Student: The target is the competence/damage-inducible domain protein CinA from Mobiluncus mulieris: MNSTTPKPDEPNLGEAMDSPQLVATLLAQLARRGWKLAGAESLTGGMITSTIVDVPGASEVLLGGVVTYTDAIKNQVLGVSETLLETYTAYSGECALAMAAGARKLFGAEIAFAATGVAGPGSDQGFNPGIGFVACVSPSSSRIRSLRLPADWERGRIREAFTRAALDLIHEVLATDTGRNPVLGLPR

The starting nanobody is: QVQLVESGGGLVQAGDSLRVSCAGSGFPFGLFAMGWFRQAPGKEREFVASIDFDGSTYYADSVRGRFTISRDNAESMMYLQMNSLKPEDTAVYYCAADLTGTKIATRPSDYDYWGQGTQVTVSS

Here is the predicted structure of the unmutated complex.
């Protein structure tokens, strides 16, 4: 009775880790760089931030997070433009990217994450549950990842999958970002 | 990977025209505000011009009427046409991108990513 299937080989060391191990790795990498982390959450409702906080050492790295659940609050708190939200909706890569960029500026972090999508159980604005995006913005890169999860997953499972996807994306950004001097030619 | 690459700088005489360009990649160029800033030796970086995603333009008083900002979203390019150049326009010119889409983004703190700059030198 073996319910566990070995995962296929993945391209880096963090791919086989459970979420606490992944977070511990991210925190160590960020601390080595002297980088601070922040985030903006919608459907995940604070779960990404909470998952990071669960790991000892988070206070040295994580500046904070915001839950911007409505379009109006995405605009007011993060500066996500009203025209962007009208054009693409909150359930877009463009919105996820703008949320991450907004969080980065709001908290003064080097790197920020975001998640937005439909948790269900019902559809919203014509999008099925499990559809959405995660984003990560760092000094030299920005990345978006789309999610298309089974629409019949429970709301909590969808939110957990987005949370894991956000953590994976941060890890991928850290593996590739060269890190620019934060004082390069620009007063901060 | 977000990249902003300026080009077209050089040495010109007062009264001449020059066009500098910025090529953007790694972000949805046409949806975001773009800007030009400049920094002369020993001075702080200052706003020159910005262009919103809808094409609306804004200019610092010192360049209004002489400089024209434009964009080509299909080619992911931004331009600054600089006419009637003065020695006071001598600076490194930087392009910048605001990924949140802030309307009227005139402060350096409004911008998320910056190019390396291109030198413009105006001799008298």

Tutor: All structures and binding effects here are predictions from modelled interfaces, not measurements.

Student: Numbering each chain sequentially, the first variant carries p.Asp54Phe, p.Ser56Asp and p.Thr100Leu. Binder Asp54 and Ser56 in CDR2 have no stable partners, while Thr100 in CDR3 touches target Ala101 and hydrogen-bonds to Ser81 and Lys105. Predicted verdict?

Tutor: Detrimental. No reliable pose emerges. Losing the threonine hydroxyl may matter, but any of the substitutions could be responsible.

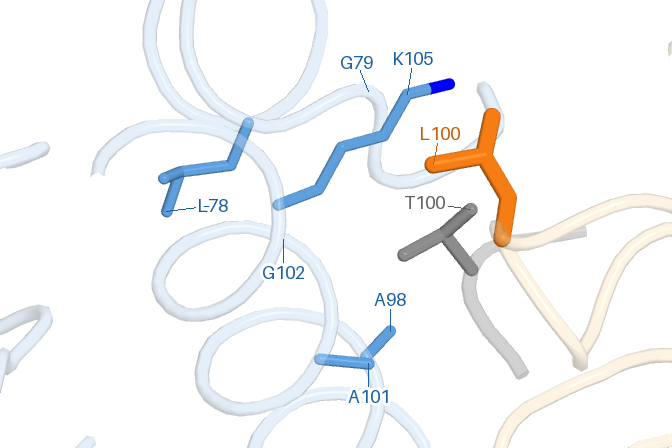
Position of p.Thr100Leu near target Gly79, Ala101 and Lys105, with the old side chain gray, the new orange and the target blue. Throughout, dashed lines are the polar contacts of just the one model drawn; a bond that most other predictions lack is treated as absent in the text.

Student: Next, p.Thr100Ser comes with p.Tyr113Ser. Binder Tyr113, also in CDR3, lies against target Val137, Pro139 and Ser140 and bonds to the backbone of Ser138 and Ser141. The predicted effect?

Tutor: Negative. The placement becomes uncertain. Serine keeps a hydroxyl at both positions, but probably lacks threonine's bulk and tyrosine's reach.

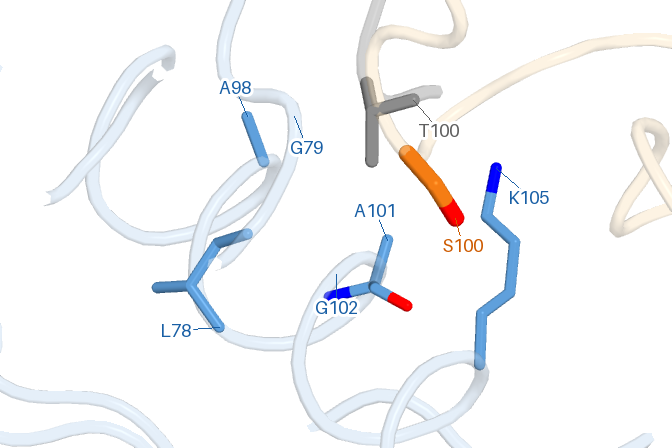
The p.Thr100Ser variant laid onto the parent's pose, near target Gly79, Ala101 and Lys105.

Student: In CDR1, Leu31 rests on target Tyr88 and Glu94. Would p.Leu31Ile make a stronger or weaker candidate?

Tutor: Stronger, the models suggest, and it becomes the parent sequence. Ile31 keeps both partners, while binder Leu99 gains target Ala101 and binder Gln116 gains Pro182. Branching near the backbone may seat the loop better.

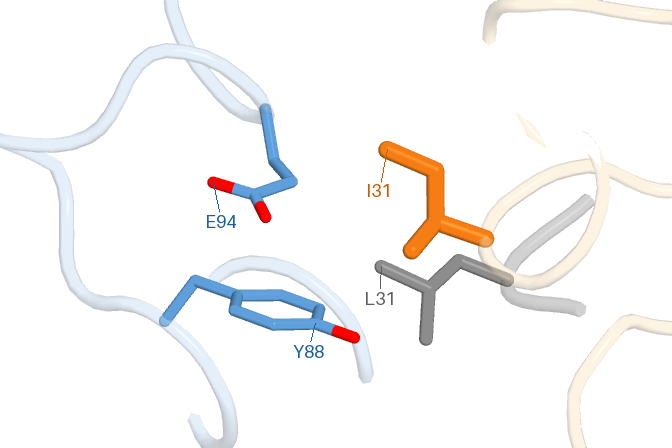
Substitution p.Leu31Ile beside target Tyr88 and Glu94.

Student: Binder Leu99 now touches target Leu97 and Ala101, and Thr100 bonds backbone to backbone with Ser81. Do p.Leu99Ile and p.Thr100Pro impair binding?

Tutor: Yes, predicted binding is severely impaired, with no dependable pose. Proline has no backbone NH to donate and restricts the loop's shape, a plausible cause, though isoleucine may contribute.

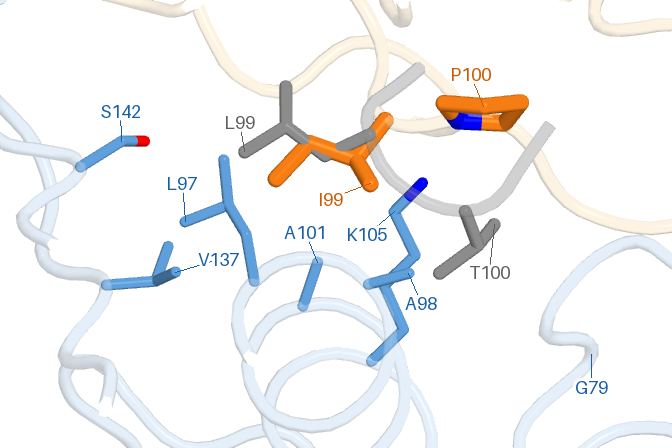
Substitutions p.Leu99Ile and p.Thr100Pro near target Leu97, Ala101 and Lys105.

Student: Binder Thr100 and Tyr113 still hydrogen-bond to the target. Is a variant with p.Thr100Val and p.Tyr113Trp worse than the parent sequence?

Tutor: Yes, it is predicted to be worse. Val100 touches target Gly79 and Ala101 but loses the bonds to Ser81 and Lys105. Trp113 meets Val137 and Ser142, bonding to Pro139's backbone instead of Ser138 and Ser141. Binder Gln1 loses hydrogen bonds too, so the new packing apparently cannot repay the polar losses.

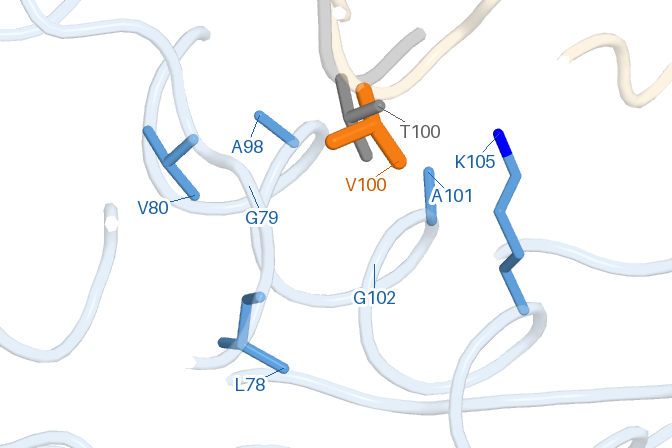
Substitution p.Thr100Val near target Gly79, Ala101 and Lys105.

Student: Binder Gly26 only grazes target Ser142, and Asp98 forms a salt bridge with Lys105. Predicted verdict on p.Gly26Leu with p.Asp98Trp?

Tutor: Highly detrimental, and the pose is unresolved. Tryptophan cannot pair with the lysine's charge, and leucine may strain a loop that relies on glycine's flexibility.

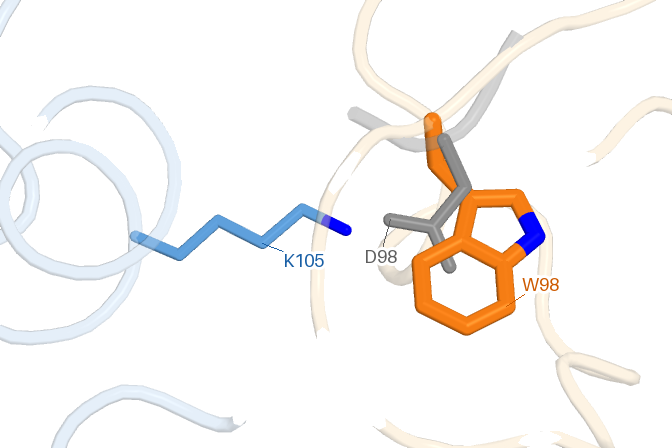
Substitution p.Asp98Trp beside target Lys105.

Student: Binder Phe27 brushes target Ser142, Phe53 contacts Thr83, and Thr100 keeps its bonds. What is the predicted effect of p.Phe27Tyr, p.Phe53Leu and p.Thr100Ile?

Tutor: Strongly negative. No convincing complex forms. Replacing Thr100 is again a suspect, though it is not isolated.

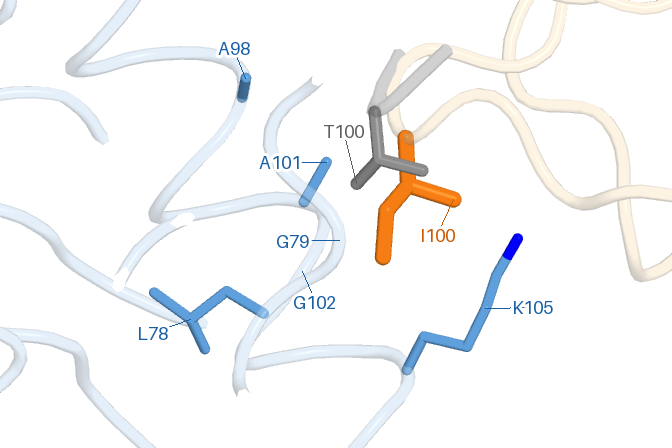
Substitution p.Thr100Ile near target Gly79, Ala101 and Lys105.

Student: Binder Ile31 sits against target Tyr88 and Glu94, and Phe53 against Thr83. Stronger or weaker with p.Ile31Val and p.Phe53Leu?

Tutor: Stronger, by prediction, so this is the new parent sequence. Val31 holds the same partners, and Leu53 adds target Leu84. Compact aliphatic side chains may suit this helical surface, and Leu53 looks less likely to explain the previous loss.

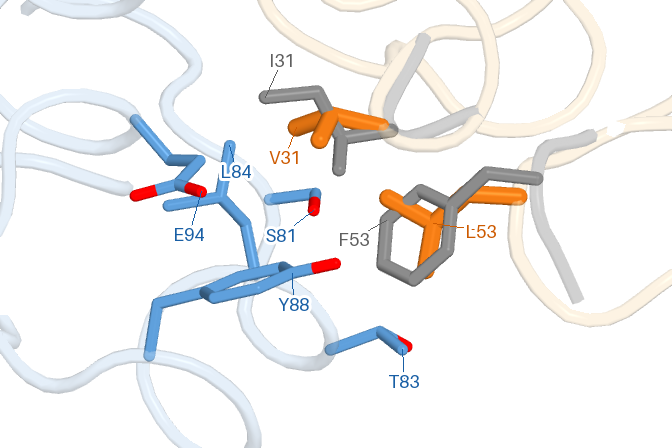
Substitutions p.Phe53Leu and p.Ile31Val near target Thr83, Leu84, Tyr88 and Glu94.

Student: In CDR3, Pro108 touches target Leu186, and Asp112 makes another salt bridge to Lys105. Do p.Pro108Asp and p.Asp112Glu impair binding?

Tutor: Yes, badly, in the models. Asp108 touches target Pro187 instead. Glu112 lies against Ala101 and Lys105 without the salt bridge, suggesting that length matters as well as charge.

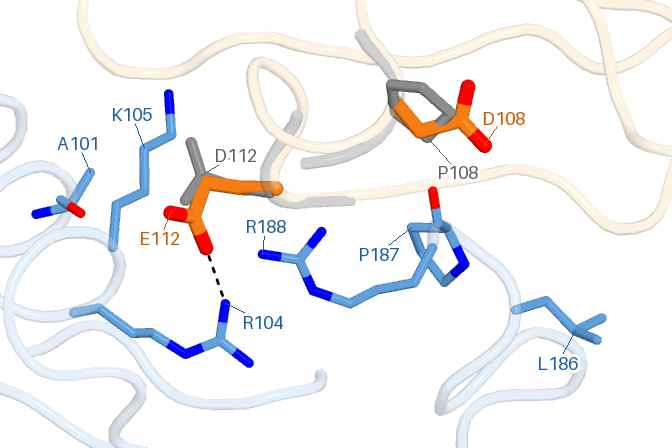
Substitutions p.Asp112Glu and p.Pro108Asp near target Lys105, Leu186 and Pro187.

Student: Binder Val31 meets target Tyr88 and Glu94, and Asp112 pairs with Lys105. Is the p.Val31Met, p.Asp112Ile variant worse?

Tutor: Yes, it is predicted to be far worse, with no trustworthy pose. Isoleucine cannot form the salt bridge, and methionine may be too long for its spot.

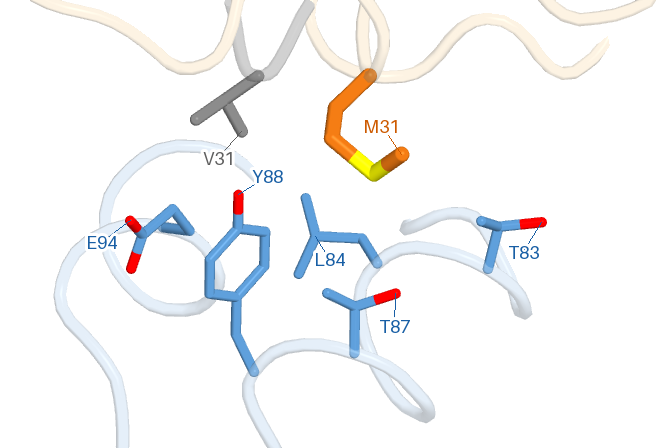
Substitution p.Val31Met near target Leu84, Tyr88 and Glu94.

Student: Binder Phe32 contacts target Leu97, Asp54 skims Thr83, and Thr100 bonds to Ser81 and Lys105. Predicted verdict on p.Phe32Tyr, p.Asp54Thr and p.Thr100Leu?

Tutor: Very detrimental. Tyr32 and Thr54 keep the old contacts. Leu100 retains the Ser81 bond and spreads across target Gly79, Val80, Ala98, Ala101, Gly102 and Lys105. However, its hydrogen bond to Lys105 disappears, as does binder Asp112's packing there, so the extra bulk may crowd this site.

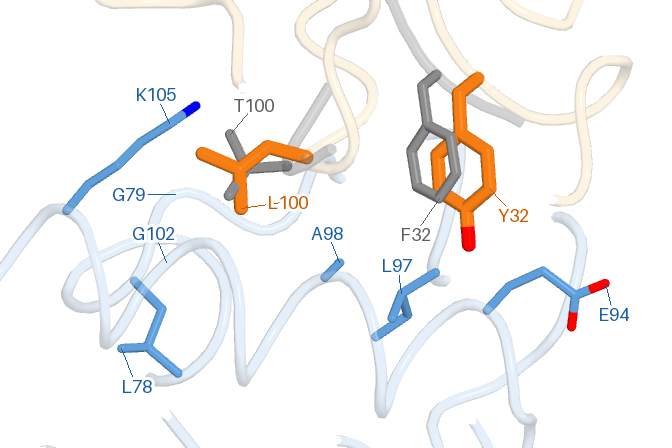
Substitutions p.Thr100Leu and p.Phe32Tyr near target Gly79, Leu97 and Lys105.

Student: Binder Pro28 and Phe32 both touch target Leu97, while Asp54 just reaches Thr83. The predicted effect of p.Pro28Leu, p.Phe32Ala and p.Asp54Lys?

Tutor: Strongly positive, and this becomes the parent sequence. Leu28 covers target Glu94, Leu97 and Ile144, Ala32 makes no lasting contact, and Lys54 lies along Thr83 and Thr87. Binder Gly101 gains a bond to Ser81, although Thr100 loses its Lys105 bond and Val31 and Leu53 shed some packing. Leucine may take over the ring's hydrophobic role, but the credit cannot be divided.

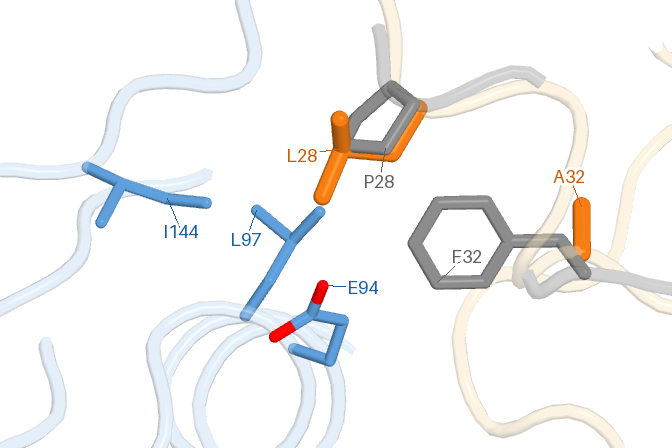
Substitutions p.Pro28Leu and p.Phe32Ala near target Glu94, Leu97 and Ile144.

Student: Binder Val31 now touches target Leu84 and Glu94, while Gly30 and Ala33 have no regular partners. Stronger or weaker with p.Gly30Ser, p.Val31Ile and p.Ala33Thr?

Tutor: Stronger, it seems from the models, and all three enter the parent sequence. Ile31 regains target Tyr88, Ser30 brushes it, and Thr33 remains uninvolved. Binder Leu53 recovers Leu84. Isoleucine's extra carbon plausibly fills a gap in the remodelled loop.

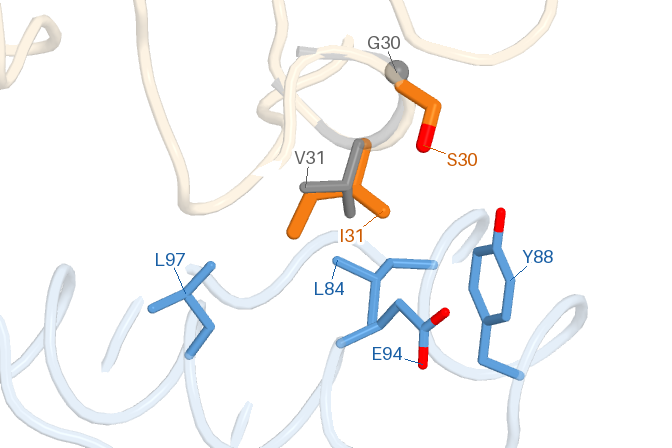
Substitutions p.Val31Ile and p.Gly30Ser near target Leu84, Tyr88 and Glu94.

Student: Binder Ile31 spans target Leu84, Tyr88 and Glu94, and Asp98 still pairs with Lys105. Do p.Ile31Ala and p.Asp98Tyr impair binding?

Tutor: Yes, predicted binding drops sharply. Ala31 keeps only Glu94, and Tyr98 touches Lys105 without a salt bridge. Binder Leu53 picks up target Thr87 and Tyr88, which apparently cannot compensate.

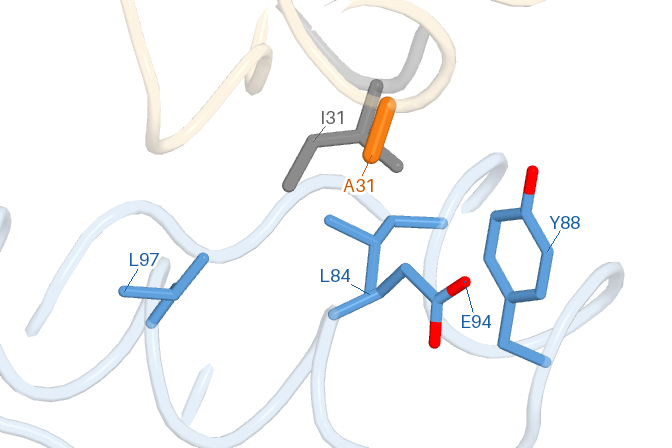
Substitution p.Ile31Ala near target Leu84, Tyr88 and Glu94.

Student: Binder Ser30 makes only slight contact with target Tyr88. Is the p.Ser30Asn variant worse?

Tutor: No, it is predicted to be about equivalent, so Ser30 stays. Asn30 hydrogen-bonds to Tyr88, and binder Leu28 touches Ile144. The new bond may merely replace one with water.

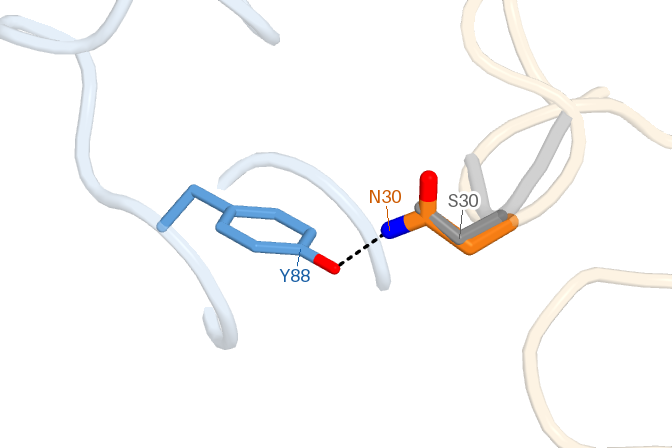
Substitution p.Ser30Asn beside target Tyr88.

Student: Binder Phe27 grazes target Ser142, Leu99 covers Leu97 and Ala101, and Asp112 pairs with Lys105. Predicted verdict on p.Phe27Thr, p.Leu99Gly and p.Asp112Gln?

Tutor: Highly detrimental. Thr27 only skims target Leu97, Gly99 hardly reaches Ala98 and Ala101, and Gln112 loses the salt bridge. Binder Leu28 also leaves Glu94. Lost packing and charge pairing probably outweigh a new bond from binder Thr102 to target Gly79.

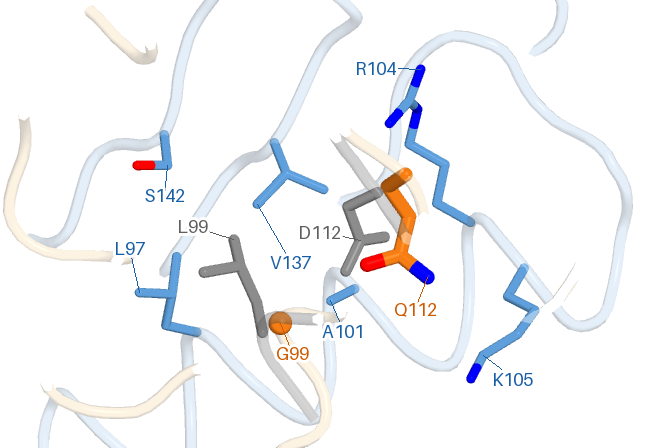
Substitutions p.Leu99Gly and p.Asp112Gln near target Leu97, Ala101 and Lys105.

Student: Binder Leu99 rests on target Leu97 and Ala101, while Tyr113 touches Pro139 and bonds to Ser138 and Ser141. The predicted effect of p.Leu99Ala with p.Tyr113Leu?

Tutor: Strongly negative. Ala99 scarcely meets target Ala98 and Ala101, Leu113 has no stable partner, and binder Asp112's salt bridge breaks. Both replacements seem too short to hold CDR3 in place.

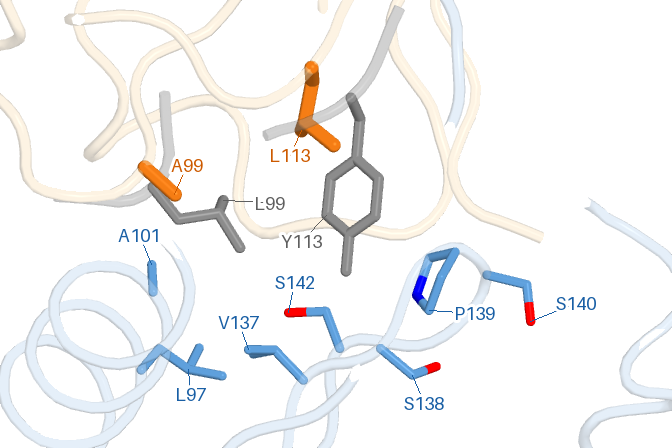
Substitutions p.Tyr113Leu and p.Leu99Ala near target Leu97, Ser138 and Pro139.

Student: Which design is best overall?

Tutor: The one combining p.Pro28Leu, p.Gly30Ser, p.Leu31Ile, p.Phe32Ala, p.Ala33Thr, p.Phe53Leu and p.Asp54Lys. It has a confidently modelled interface and is predicted to bind far better than the start.

Its sequence is: QVQLVESGGGLVQAGDSLRVSCAGSGFLFSIATMGWFRQAPGKEREFVASIDLKGSTYYADSVRGRFTISRDNAESMMYLQMNSLKPEDTAVYYCAADLTGTKIATRPSDYDYWGQGTQVTVSS

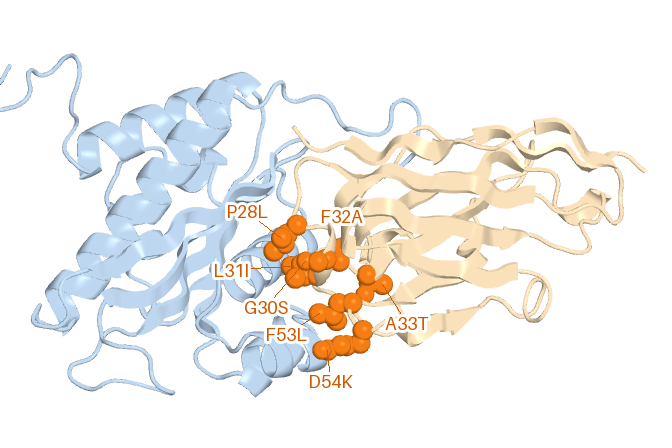
The final complex, with the target pale blue, the binder pale orange and the changed side chains as orange spheres.

Student: What does this target want from a binder?

Tutor: The predictions favor aliphatic side chains against its helices: binder Leu28 on target Glu94 and Leu97, Ile31 on Leu84, Tyr88 and Glu94, and Leu53 on Thr83 and Leu84, with Lys54 alongside. Position 32 needs no ring when Leu28 is present, and position 30 accepts serine or asparagine.

They also favor keeping CDR3 intact. Binder Asp98 and Asp112 pair with target Lys105, Leu99 covers Leu97 and Ala101, Thr100 bonds to Gly79 and Ser81, and Tyr113 bonds to the backbone of Ser138 and Ser141. In the framework, binder Gln1 and Val2 meet target Ser140, while Arg45 and Trp114 meet Leu186.

They argue against removing or lengthening those aspartates, enlarging Thr100, and shrinking Leu99 or Tyr113, although these changes always came with other substitutions, so their individual costs remain inferred.